# Side-chain changes in a minibinder against a Streptomyces EssD-like protein

The target was a type VII secretion system protein EssD-like domain-containing protein from Streptomyces. The sequence used may represent a single domain of it.

Target sequence: MATGAFATLTKADYTPPPRPGLKFGLPGLNSLPAGDRARGHLIGFSMGGSNTDTRNFVPMYQRANQTMFDHAEKVILGSITEGGNQFIQVTPVYGNRQSPIPTKVEFLSFGTKTVRCEFDNTATATYRCW

The site comprised the target's N-terminal strand, the aromatic-rich face of the adjoining strands and several nearby loops. It was engaged by a 71-residue minibinder.

Starting design: RTIMQFDDDDDEFLRFILRGDTVSIIRIIRRRDGRIEIEVTERTIDEAIRIVERFSRYFARGRGRRRRRRR

Every statement about binding here rests on a computed assessment of a predicted structure, and nothing was measured.

In the starting model, the binder's first strand paired with the target's N-terminal strand through backbone hydrogen bonds, while its other strands and helix covered target F6, F87, L108 and F110. Polar contacts with target D13, D53 and R55 flanked this core. Each mutant was made from, and compared with, the working design, meaning the best sequence up to that point.

## The aromatic face and the neighbouring polar loop

V52A was predicted to boost binding. V52, in the binder's helix, had rested against target F6, T8 and F87, and alanine kept both aromatic contacts while giving up T8. The smaller side chain may have let the helix sit more comfortably over the rings, and alanine also favours helical structure more than valine does. V52A entered the working design.

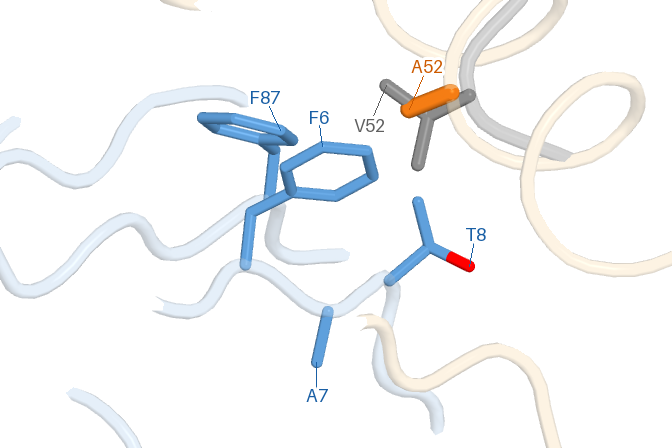
The binder's V52A change, with the old side chain in gray, the new one in orange, and target F6, A7, T8 and F87 in blue. These views use one predicted model apiece and draw its polar contacts as dashes; the description keeps to bonds found in a majority of the models.

Q5H left predicted affinity essentially unchanged and was not kept. In the binder's first strand, glutamine had hydrogen-bonded to target D53 and lain against target D53, R55 and N56. Histidine stayed against the latter two and hydrogen-bonded to N56 instead, while binder F6 gained contact with target G4. One polar arrangement apparently substituted for another.

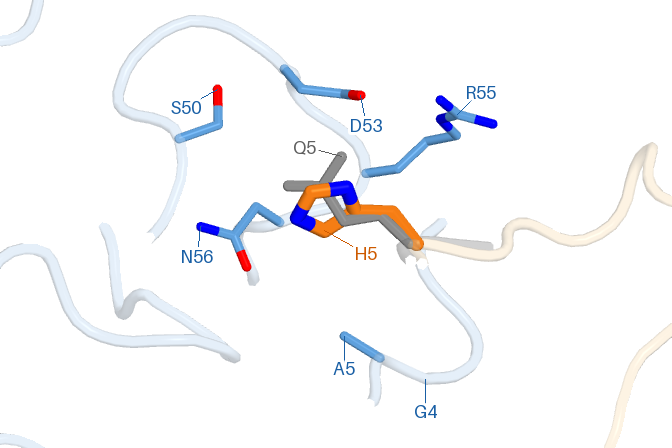
Binder Q5H beside target D53, R55 and N56.

With F16V+I45H, the modelled interaction became much weaker, and the pair was discarded. F16, in the binder's second strand, had spanned target F6, F87 and Q89. Valine touched target F87 and F110 and kept the backbone hydrogen bond to Q89, but no longer reached F6. In the helix, histidine met target F110 as isoleucine had. Binder I49 gained contact with target F87, but binder L18 lost target F110, and the hydrogen bonds from binder T2 and Q5 to target T8 and D53 disappeared. Removing a central ring was a plausible cause, although the two changes were not separated.

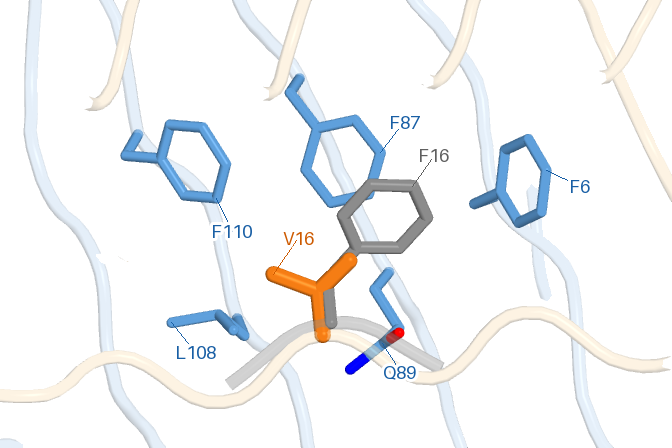
Binder F16V facing target F6, F87, Q89 and F110.

F16G+I17Y gave a far poorer predicted binder and was also dropped. The mutant could not be placed reliably on the target, so its contacts were unknown. Glycine removed the ring that had covered target F6 and F87 and may have loosened the second strand, while tyrosine added bulk where isoleucine had only grazed target L108. Either change could have contributed.

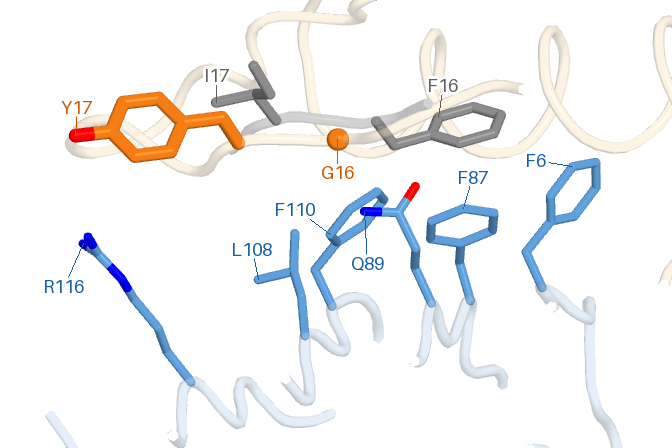
Binder F16G+I17Y with target F6, F87, Q89 and L108.

## The rim and the patch around target L108

Predicted affinity fell with E53F, so glutamate was retained. This binder helix residue had lain against target T8, which phenylalanine scarcely reached. A large nonpolar ring probably suited this position poorly because it found little surface to cover.

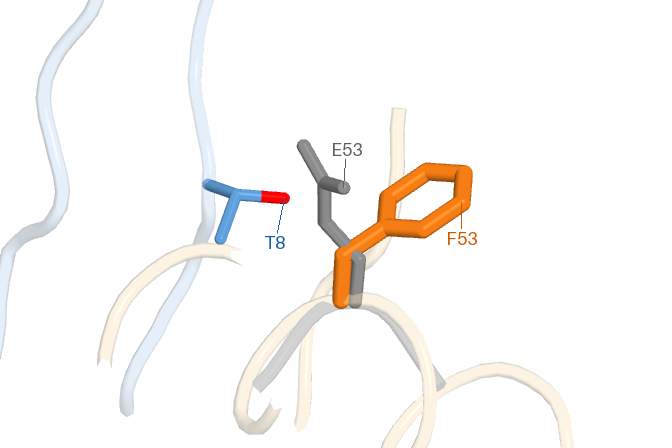
Binder E53F next to target T8.

R1Y+L18W was predicted to destabilize the complex greatly and was rejected. At the binder's N-terminus, tyrosine still touched target D13 but could not form arginine's salt bridge. In the second strand, L18 had contacted target L108, F110 and R116, and tryptophan exchanged F110 for T114. Binder A48 and F55 also lost their contacts with target F110 and F6, respectively, although binder I49 gained target F87. The bulky indole may have disturbed the fit over the aromatic face, but its effect could not be separated from that of R1Y.

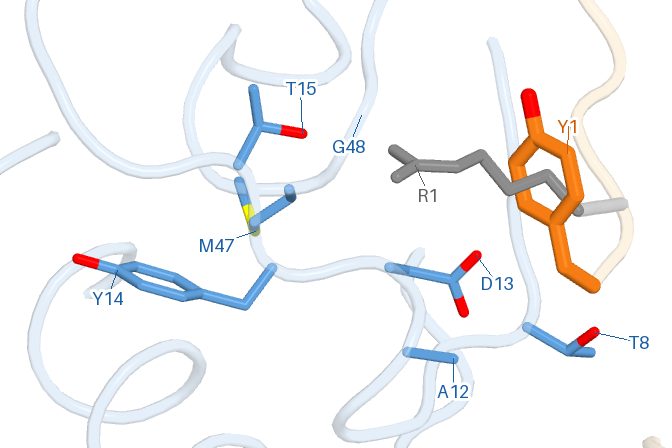
Binder R1Y near target A12, D13 and Y14.

R63K made no appreciable difference to predicted binding and was not adopted. Arginine in the binder's helix had been close to the similarly charged target R55, whereas lysine made no consistent target contact. The change preserved the positive charge, and any repulsion it relieved was presumably small.

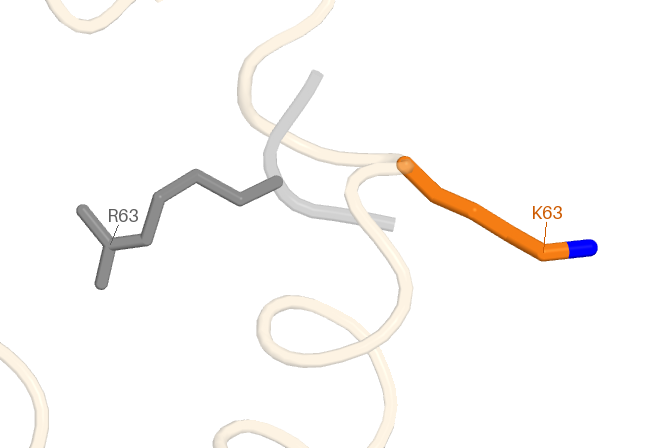
Binder R63K, with the old binder laid onto the new pose and no target residue close enough to be drawn.

L18F was predicted to diminish binding sharply, and the working design kept its leucine. No dependable bound arrangement emerged to compare with leucine's contacts on target L108, F110 and R116. A rigid ring may have been hard to accommodate there, although the model could not show this.

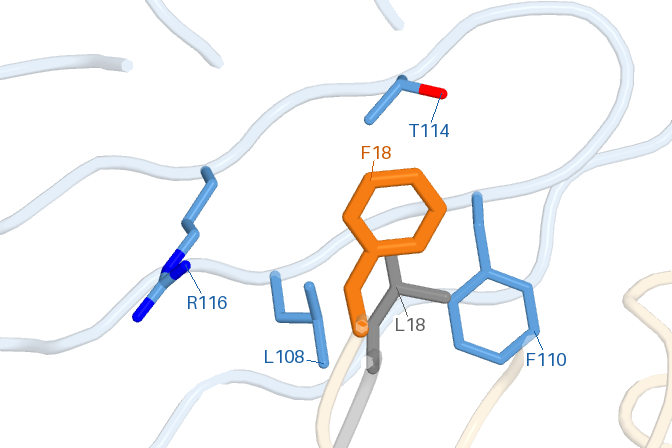
Binder L18F with target L108, F110, T114 and R116.

L18V was likewise a much poorer predicted binder and was set aside. Its placement on the target was also uncertain. Valine is nonpolar like leucine, but shorter and branched closer to the backbone, which suggested that hydrophobicity alone was not enough at this position.

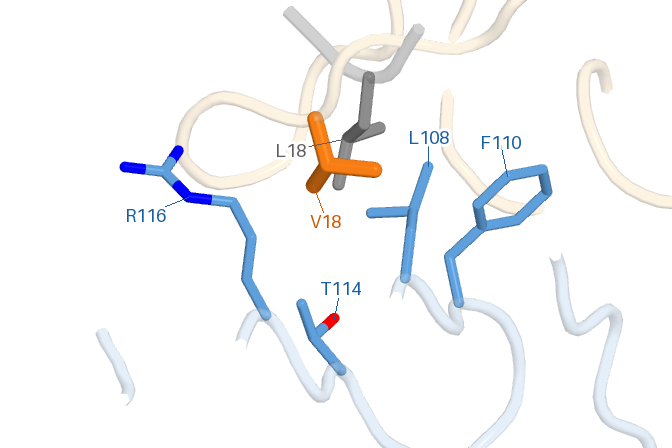
Binder L18V alongside target L108, F110, T114 and R116.

The modelled interaction weakened with L18S, which was not carried forward. Serine retained contact with target L108 but lost F110 and R116, and binder T2 lost its hydrogen bond to target T8. Reduced coverage of the patch was a likely cause. The contacts did not explain why serine cost less than valine or phenylalanine.

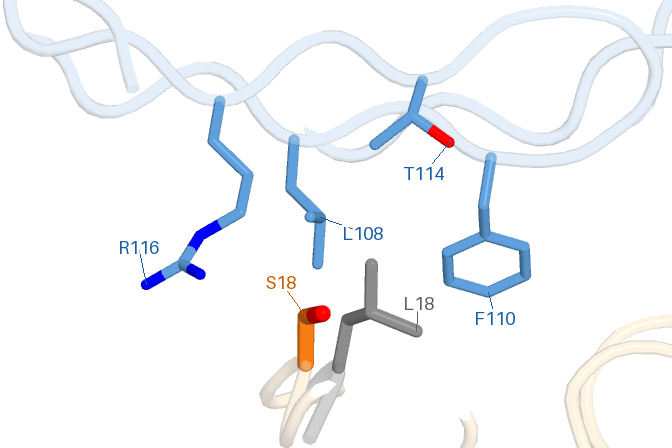
Binder L18S opposite target L108, F110, T114 and R116.

Predicted affinity rose with R1G+I45Q, and both changes joined V52A in the working design. Glycine replaced the salt bridge to target D13 with a backbone hydrogen bond to the same residue. Glutamine maintained the helix's contact with target F110, and binder I49 gained contact with target F87. The salt bridge therefore appeared dispensable in this combination, but neither change could be credited alone. The new I49 contact was not a sufficient explanation, since it had also appeared in much poorer mutants.

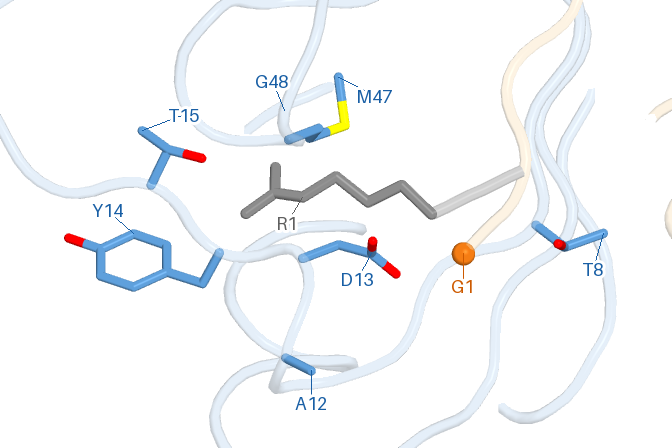
Binder R1G near target A12, D13 and Y14.

## The strands and the adjoining helix

I3V+E53Q was about as good a predicted binder as the working design, which stayed as it was. In the first strand, valine kept isoleucine's contact with target I43 but lost A7. In the helix, glutamine lay against target T8 as glutamate had. Together with E53F, this suggested that a flexible polar side chain mattered more than charge at binder position 53, although the paired changes could have offset each other.

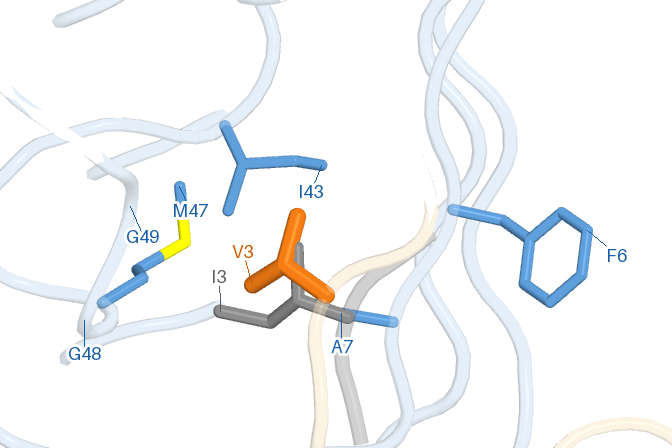
Binder I3V beside target A7 and I43.

T2V had little effect on the modelled interaction and was not retained. Both threonine and valine paired with target T8 through the backbone, and valine showed an additional hydrogen bond from its backbone to that residue. Both side chains are β-branched and suit a strand, which may explain the tolerance.

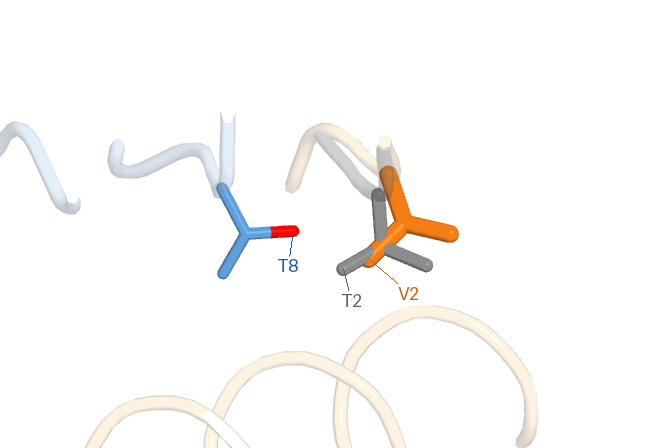
Binder T2V next to target T8.

L18P was predicted to destabilize the complex and was discarded. Leucine touched target L108 and F110 in this working design, whereas proline reached only L108, and binder F55 lost contact with target F6. As with serine, the loss of target F110 probably contributed. Proline also lacks a backbone amide hydrogen and generally fits strands poorly.

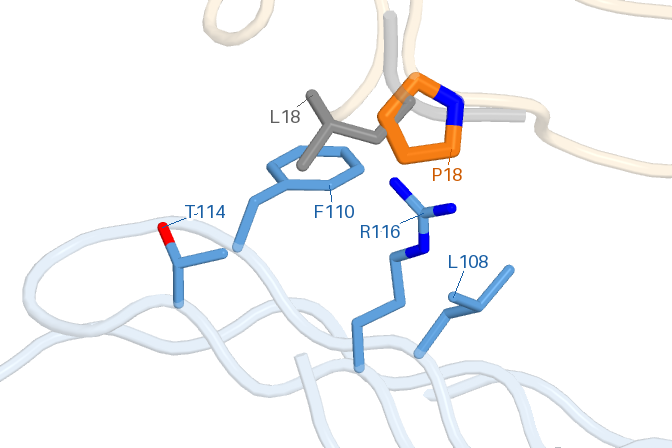
Binder L18P with target L108, F110, T114 and R116.

Predicted affinity held steady with L14I, so leucine remained. Either isomer at this second-strand position rested on target F6, and a new contact between binder F13 and target T3 brought no evident benefit. This position seemed to tolerate a shift in branching within a nonpolar side chain of the same size.

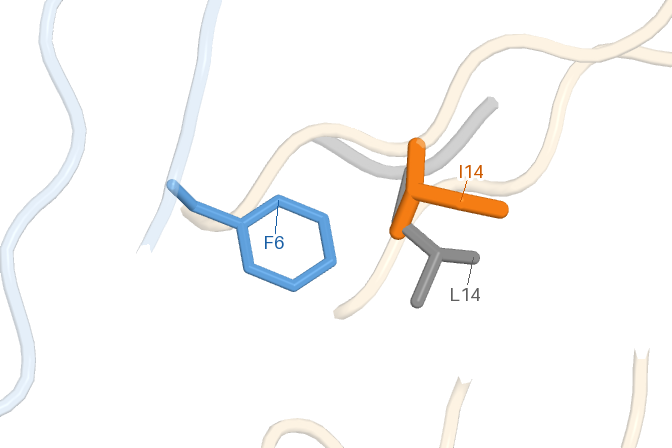
Binder L14I against target F6.

Q5L was predicted to stabilize the complex and was added to the working design. Leucine gave up the hydrogen bond to target D53 but still lay against target D53, R55 and N56, and its backbone remained bonded to R55. Along the same strand, binder F6 gained contact with target G4, and binder D7 formed a backbone hydrogen bond to target T3. Leucine may have covered the loop without the cost of stripping water from a polar group, while allowing closer strand pairing. The neutral Q5H mutant had also gained the target G4 contact, but had lost D53 altogether and lacked the new bond to T3.

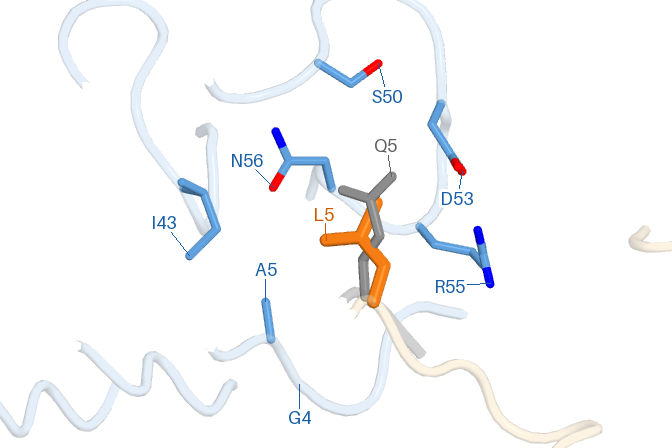
Binder Q5L beside target G4, D53, R55 and N56.

I49M neither boosted nor diminished predicted binding appreciably and was not kept. Methionine preserved this helix position's contacts with target T8, F87 and F110 and extended to N85 and Q86. However, backbone pairing with target T8 shifted from binder T2 to G1, and binder Q45 lost a hydrogen bond to the backbone of target G111. The gains and losses may have cancelled.

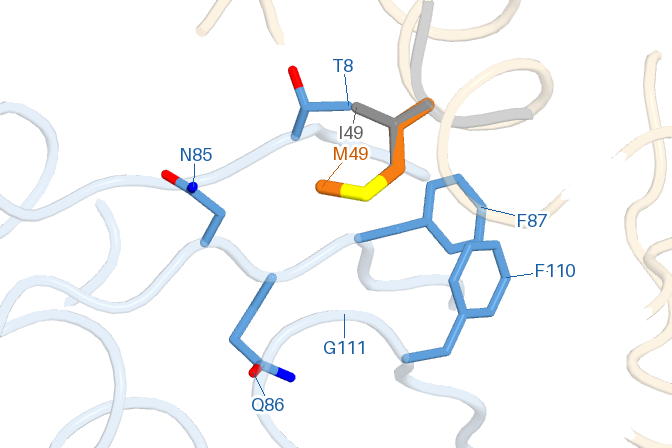
Binder I49M among target T8, N85, Q86, F87 and F110.

## The interface as a whole

The best design carried R1G+Q5L+I45Q+V52A. It was a far better predicted binder than the starting design, and its interface was modelled with confidence.

Final design: GTIMLFDDDDDEFLRFILRGDTVSIIRIIRRRDGRIEIEVTERTQDEAIRIAERFSRYFARGRGRRRRRRR

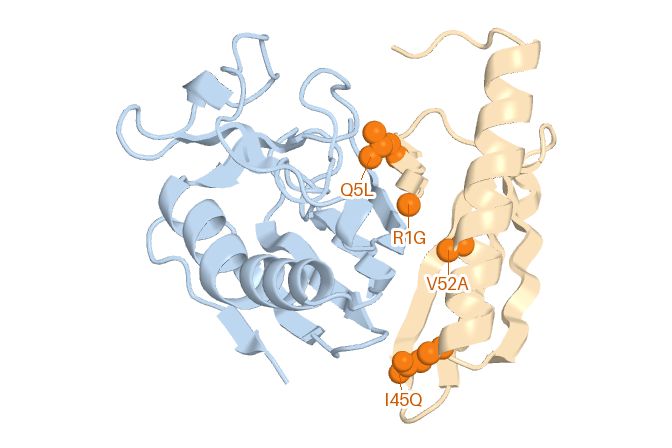
The whole final complex, with the target in pale blue, the binder in pale orange and the side chains that differ from the start as orange spheres.

The predictions favoured a binder whose residues 2 to 8 ran along target M1 to T8 with backbone hydrogen bonds, while nonpolar side chains covered target F6, F87, L108 and F110. Leucine was preferred at binder position 18, where F, V, S and P each lowered predicted affinity, as did W in a paired change. Binder F16 also appeared worth preserving, although it was only replaced alongside other changes. A small alanine suited binder position 52 over the target's rings, and leucine suited position 5 despite its polar surroundings. Binder G1 and Q45 were favoured as a pair.

Conservative changes at binder positions 2, 14, 49 and 63, and at 3 and 53 together, were tolerated without predicted gain. The predictions argued against an aromatic ring at binder position 53 and against reshaping the second-strand side chains at positions 16 and 18. Overall, they favoured intact strand pairing and a close nonpolar fit over preserving the side-chain bonds to target D13 and D53.